The starting design is a 75-residue minibinder modelled against an IstB-like ATP-binding protein domain-containing protein from Erysipelotrichales.

Target: MEANEMKALSICERYAATFDSNDKYGLLLHCAADSTAECVSTITKVVSHLGSSIVQADSLTICKNLQMPSGKSSREYKRLLSCDLLIIERLDALLDSSSDVYMVEHIYAVIDGRYKSGKPMVVTIDHDPMSLRDALQEQQQRILDRILERCYPIA

Starting design: MSREEARRILEALERGESVILVVDGRRYRVEPTEEAVRALRLALEDPRARIYSPPGMINVYVGSRVYSVELERLN

Here is the predicted structure of the unmutated complex.
């Protein structure tokens, strides 16, 4: 157990130390909760120290903020798309089959915008990516596929 | 990455040749390593396999496992 946790943290340290918002893949973290939290903290600390802007938010909070009145939601959307690194925590909590269609569309718009611009994302989930994908409806599968097309998975 | 592109790459690697990929306007080299050949063979042979190519990388998911091939950026 200790070796796998050290490997994930080492990879996250290297990722953050070599961070370049114009030429960097993202990360998909699906480690144990304590390990994921440590990895996110390390990435945030190192990337911020290098001078890059970071937005870090829980997936449900992102969607709640994007449902605000149009002036506030437009500013939030711009913030999420323009930052050097976007960290989306617990994406799987949003993507479960009981989620409101409108909530899913908000997160999809953010992820699609980052995907198209090539700006990196760090995403956390509690599940193996393929197990999660197999349990999702088609629309949510497309969201996860966009993540997988930009992000390197760390267990 | 499409299965057709994966097949083209695999065929070249099996001949011992490197392949140049262009992703988002950037050039990457795939070297004919045992790891790259194995990953691409799995991608084409296993119907469960899914292939993704983030910048500088090819990832082949087979169930809960991922086989990653790191690529060298050229430009």
């Amino acid at each position: 157990m200790e070796a796998n946790e050290m490997k994930a943290l080492s990879i996250c340290e290297r990722y953050a130390a070599t961070f370049d918002s114009n030429d960097k893949y993202g990360l998909l973290l699906h480690c144990a909760a304590d390990s994921t939290a440590e990895c996110v903290s390390t990435i945030t600390k190192v990337v911020s120290h290098l001078g890059s802007s970071i937005v870090q938010a829980d997936s449900l909070t992102i969607c709640k903020n994007l449902q605000m009145p149009s002036g506030k939601s437009s500013r939030e959307y711009k913030r999420l798309l323009s930052c050097d690194l976007l960290i989306i925590e617990r994406l799987d909590a949003l993507l479960d089959s009981s989620s409101d269609v409108y909530m899913v569309e908000h997160i999809y718009a953010v992820i699609d915008g980052r995907y198209k611009s090539g700006k990196p994302m760090v995403v956390t989930i509690d599940h193996d990516p393929m197990s999660l994908r197999d349990a999702l409806q088609e629309q949510q599968q497309r969201i996860l596929d966009r993540i997988l097309e930009r992000c390197y998975p760390i267990a | 990455m499409s299965r057709e592109e994966a097949r083209r790459i695999l065929e070249a690697l099996e001949r011992g040749e490197s392949v140049i990929l262009v992703v988002d306007g950037r050039r990457y080299r795939v070297e004919p390593t045992e790891e790259a050949v194995r990953a691409l063979r799995l991608a084409l042979e296993d119907p469960r396999a899914r292939i993704y190519s983030p910048p500088g990388m090819i990832n082949v998911y087979v169930g809960s496992r991922v086989y990653s091939v790191e690529l060298e950026r050229l430009n």

The binder lays its strands and loops across the end of the target chain. Binder Y52 hydrogen-bonds to target D145 and rests on L148 and E149, while binder Y61 covers target P129, M130, L148 and P153. Binder P55 and M57 meet target Y25. Salt bridges join binder D24 to target R150, and binder R26 and R73 to target D23.

All structures and outcomes here are computed predictions, and real binding may differ. Each candidate makes swaps in the binder and is compared with the reference, the best design so far.

## Candidate 1

Problem: What is the expected binding outcome of R50E+V66I?

Solution: Probably much weaker binding. Strand residue R50 lies against target M130 and R133, and V66 against target P153. Glutamate might seem a better neighbour for R133, yet the model finds no reliable pose, and neither swap can be singled out.

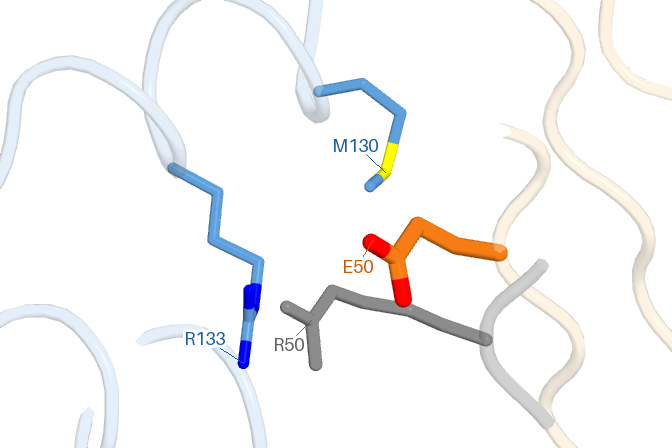
R50E beside target M130 and R133, with the old side chain gray, the new one orange and target residues blue. Dashes in these pictures mark polar contacts in a single prediction; only those that persist from model to model count as bonds in the text.

## Candidate 2

Problem: How does R26Q+P55E change affinity for the target?

Solution: It probably lowers it sharply. R26 pairs with target D23 and hydrogen-bonds to the target's N22 backbone, while P55 rests on target Y25. The candidate's placement is uncertain, plausibly because it gives up both a positive charge and a rigid loop residue.

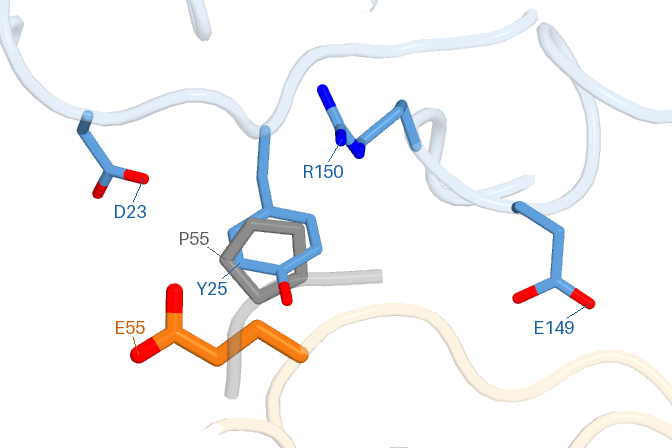
P55E with target D23, Y25, E149 and R150.

## Candidate 3

Problem: What does N59D do to affinity?

Solution: It greatly reduces predicted affinity, leaving no dependable pose. Strand residue N59 only grazes target C151, Y152 and P153. Aspartate is similar in size, so its charge or its lack of a hydrogen-bond donor may be responsible.

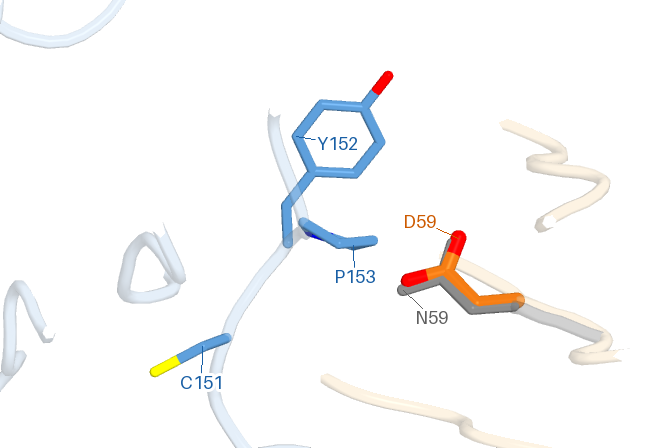
N59D laid onto the earlier design's pose, beside target C151, Y152 and P153.

## Candidate 4

Problem: What is the expected binding outcome of Y61L+S64D?

Solution: Probably greatly diminished binding, with the docking unresolved. Leucine offers less surface than Y61 to the nonpolar target patch around M130 and L148. Aspartate puts a negative charge where loop residue S64 brushes target D128. Either could contribute.

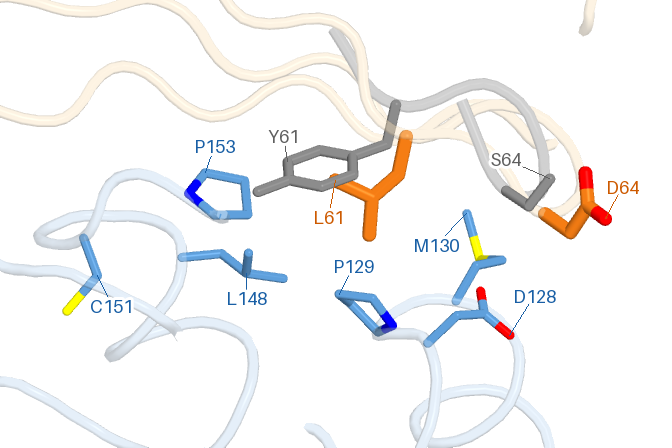
Y61L+S64D with target D128, P129, M130, L148 and P153.

## Candidate 5

Problem: How does G63D+R73P change affinity?

Solution: It probably lowers it greatly, and no convincing complex emerges. G63 sits in a loop skimming target D128 and M130, where aspartate may be repelled. Proline cannot replace the salt bridge from R73 to target D23. Their separate effects are unknown.

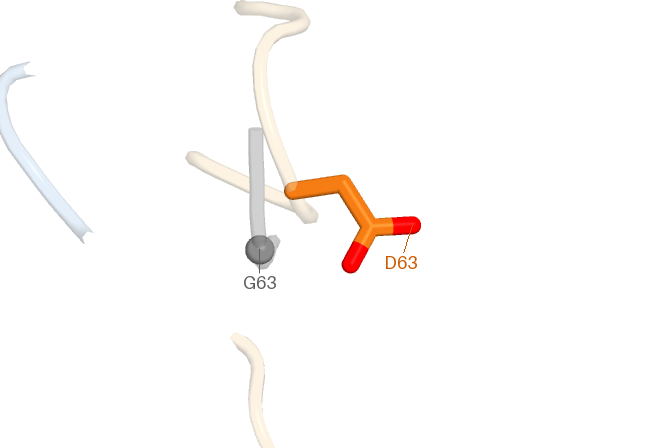
G63D, with no target residue close enough to draw.

## Candidate 6

Problem: What does S64T do to affinity?

Solution: Predicted affinity falls steeply. Threonine presses on target D128, which serine only brushes, but binder P55 loses its contact with target Y25. The branched side chain may disturb the loop and shift the binder.

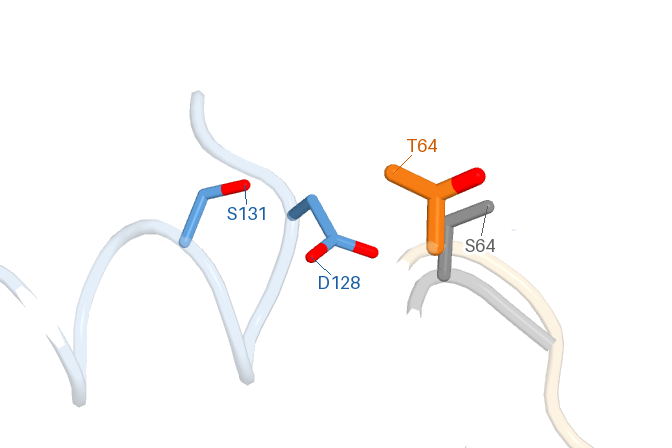
S64T beside target D128 and S131.

## Candidate 7

Problem: What is the expected binding outcome of I51V?

Solution: Probably improved binding, and this becomes the reference. I51 has no stable target contact, and valine only grazes target E149. Nearby, binder Y52 gains a hydrogen bond to target R133, and binder P54 and P55 settle on target E149 and R150, respectively. Some contacts lapse, including binder D24's salt bridge. The smaller side chain may let this strand sit better.

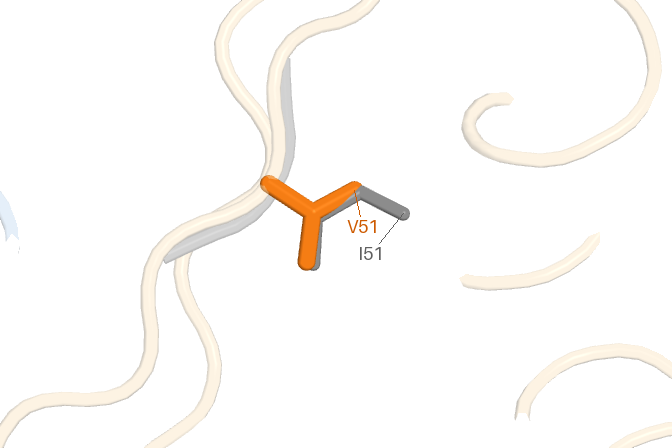
I51V, with no target residue close enough to draw.

## Candidate 8

Problem: How does V23P+Y52F change affinity?

Solution: It probably lowers it substantially. Phenylalanine keeps Y52's packing but, lacking the hydroxyl, loses the hydrogen bonds to target R133 and D145. Binder M57 also leaves target Y25. Binder position 23 makes no lasting target contact either way, but proline could distort its strand, so the hydroxyl's role is not isolated.

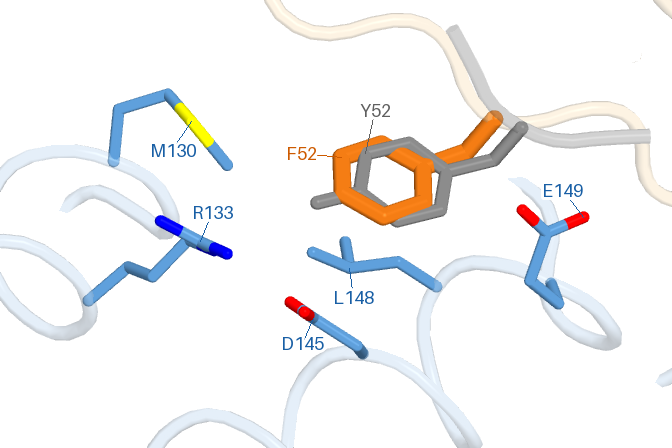
Y52F with target M130, R133, D145, L148 and E149.

## Candidate 9

Problem: What does M57N do to affinity?

Solution: It sharply reduces predicted affinity, and the pose becomes unreliable. Strand residue M57 lies against target Y25 and Y152. Short, polar asparagine is presumably a poor substitute for flexible, nonpolar methionine beside these rings.

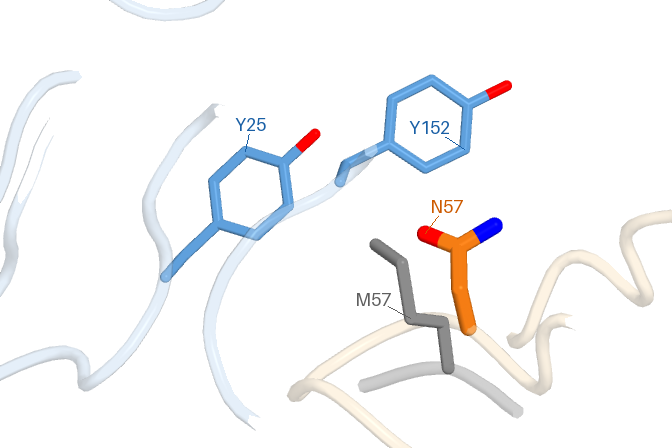
M57N beside target Y25 and Y152.

## Candidate 10

Problem: What is the expected binding outcome of A49G+V60A?

Solution: Probably improved binding, so both swaps enter the reference. Neither the loop position 49 nor the strand position 60 holds a target contact, before or after. Elsewhere, binder R48 forms a salt bridge with target D134, binder D24 regains target R150, and binder M1 makes a backbone hydrogen bond to target E149. The effect seems indirect and cannot be assigned to one swap.

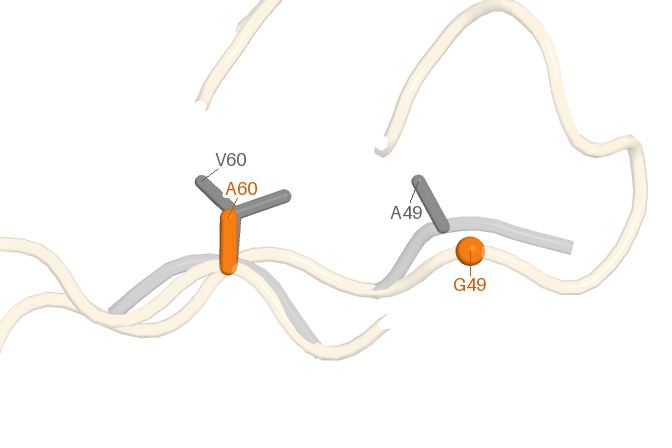
A49G+V60A, with no target residue close enough to draw.

## Candidate 11

Problem: How does Y52H+P54I change affinity?

Solution: It probably lowers it greatly, with no trustworthy pose. Histidine may not reach target D145 as Y52 does, and isoleucine may loosen the loop where P54 meets target E149 and R150. The two effects cannot be separated.

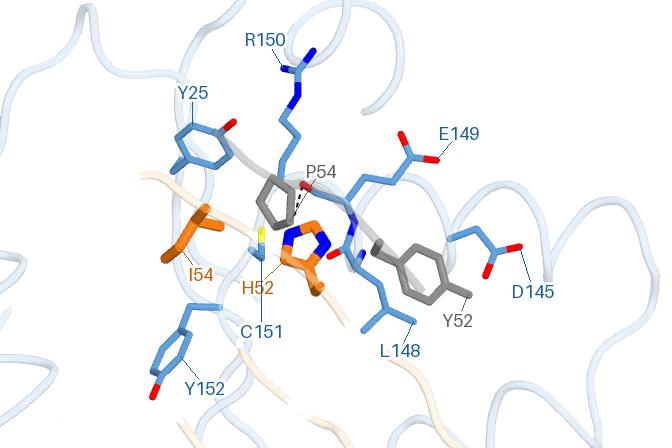
Y52H+P54I with target D145, L148, E149 and R150.

## Candidate 12

Problem: What does R26W+N59D do to affinity?

Solution: Predicted affinity drops steeply, and the model cannot place the binder reliably. Tryptophan lacks the charge R26 offers target D23. However, N59D alone is already very unfavorable in candidate 3, so this says little about tryptophan.

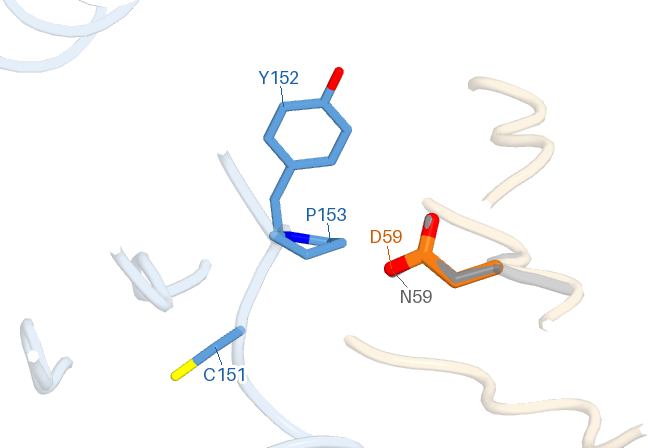
N59D laid onto the earlier design's pose, with target C151, Y152 and P153.

## Candidate 13

Problem: What is the expected binding outcome of S53F?

Solution: Probably much weaker binding. Loop residue S53 makes a backbone hydrogen bond to target E149, which phenylalanine merely brushes. Binder M1 also loses its bond to E149, although binder N59 gains one to the target's C151 backbone. The bulky ring may displace the loop.

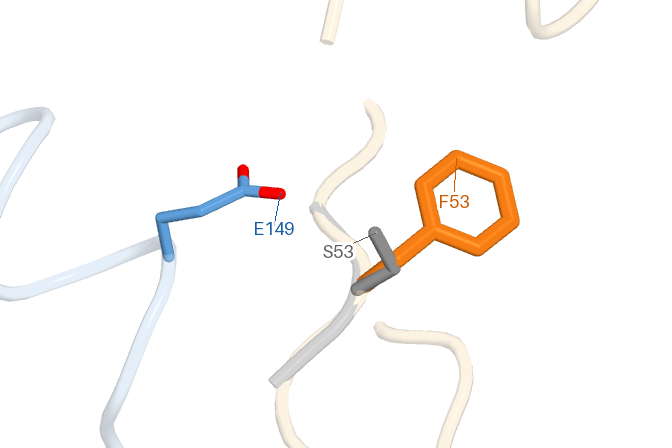
S53F beside target E149.

## Candidate 14

Problem: How does P55K+Y61D change affinity?

Solution: It probably lowers it sharply, leaving the docking uncertain. Lysine brings positive charge to where P55 rests on target Y25 and R150. Aspartate replaces the Y61 ring on the target's nonpolar patch. Both look ill-suited, but neither is tested alone.

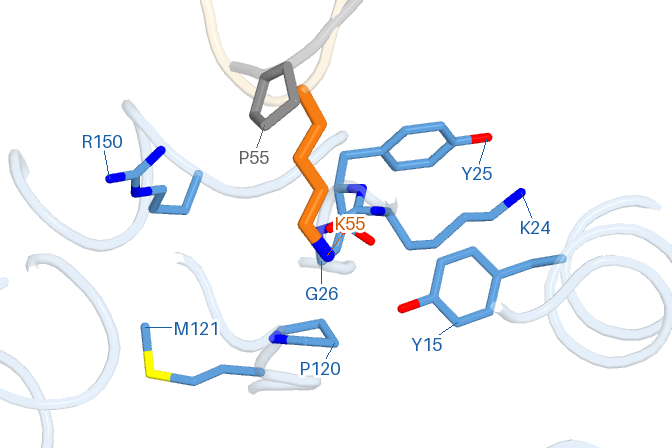
P55K laid onto the earlier design's pose, near target K24, Y25 and R150.

## Candidate 15

Problem: What does R48H do to affinity?

Solution: It greatly reduces predicted affinity. The salt bridge from loop residue R48 to target D134 disappears, as does that from binder D24 to target R150. Histidine keeps no stable target contact, probably because it is shorter and mostly uncharged.

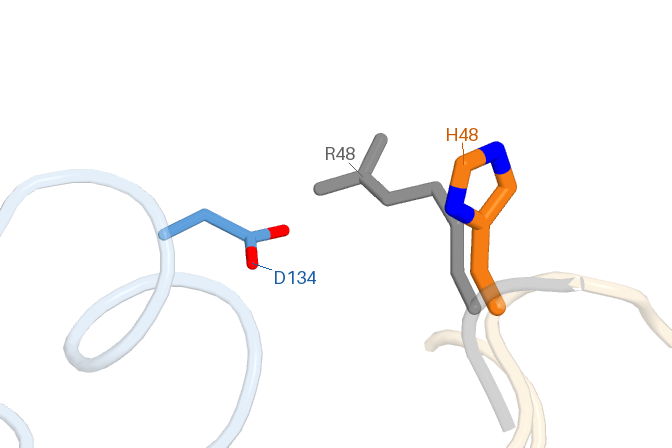
R48H with target D134.

## Candidate 16

Problem: What is the expected binding outcome of S68V?

Solution: Probably improved binding, and the swap joins the reference. S68 only skims target Y152, whereas valine sits against both Y152 and P153. Binder N59 also gains a hydrogen bond to the target's C151 backbone. Nonpolar and well suited to strands, valine plausibly fits these rings better.

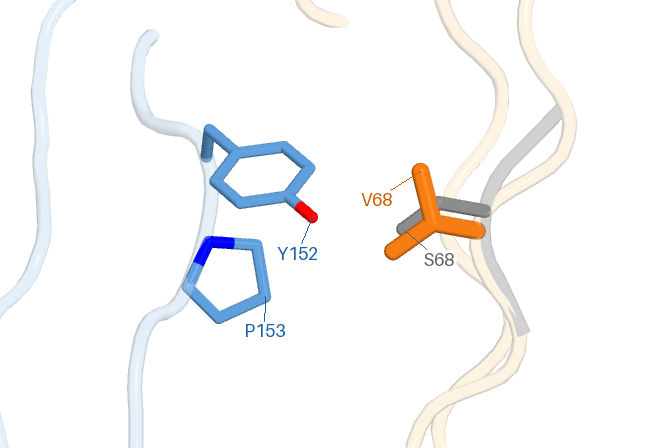
S68V beside target Y152 and P153.

## Candidate 17

Problem: How does N59W change affinity?

Solution: It probably lowers it substantially. Tryptophan spreads over target Y25 and L148 through Y152, but gives up N59's hydrogen bond to the C151 backbone. Despite added packing elsewhere, binder M1 and R26 lose hydrogen bonds too. Together with N59D, this suggests the site prefers a small, neutral hydrogen-bond donor.

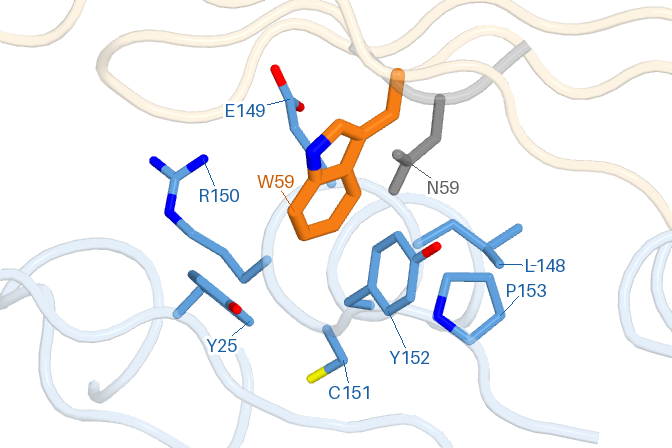
N59W with target Y25 and L148 through P153.

## What the target wants

The best design is candidate 16, carrying A49G+I51V+V60A+S68V. It is predicted to bind far better than the start, with a confidently modelled interface.

Final design: MSREEARRILEALERGESVILVVDGRRYRVEPTEEAVRALRLALEDPRGRVYSPPGMINAYVGSRVYVVELERLN

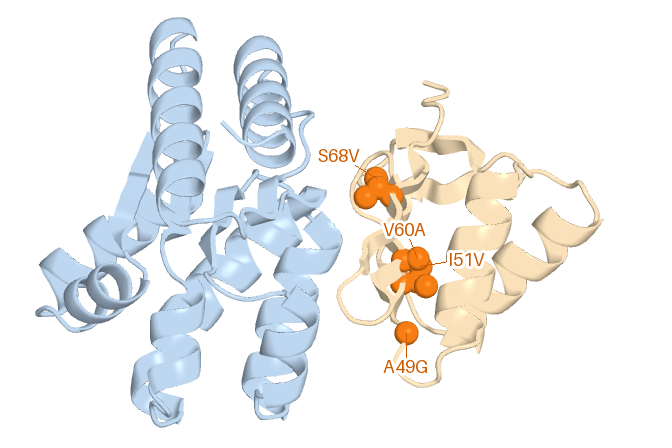
The final complex, with the target pale blue, the binder pale orange and side chains that differ from the start as orange spheres.

The predictions favor nonpolar cover for the target's rings: binder M57 on target Y25 and Y152, and binder V68 on target Y152 and P153. Binder N59 supplies a neutral amide for the target's C151 backbone, and compact binder S53 bonds through its backbone to target E149. At the edge, binder R48 provides a long, positive side chain for target D134.

The favored design also keeps binder Y52 bonded to target D145, binder Y61 over target M130 and L148, and binder P54 and P55 against target R150. Binder R26 and R73 pair with target D23, binder R50 with target D145, and binder D24 with target R150. These assignments are less certain, since those residues are swapped only in pairs or not at all.

Smaller side chains are favored at binder position 51 and, jointly, at 49 and 60, apparently acting indirectly. The predictions argue against bulk at 53 or 59, negative charge at 59, a short polar residue at 57, histidine at 48 and threonine at 64. Extra contact alone is a poor guide when it costs existing hydrogen bonds or packing.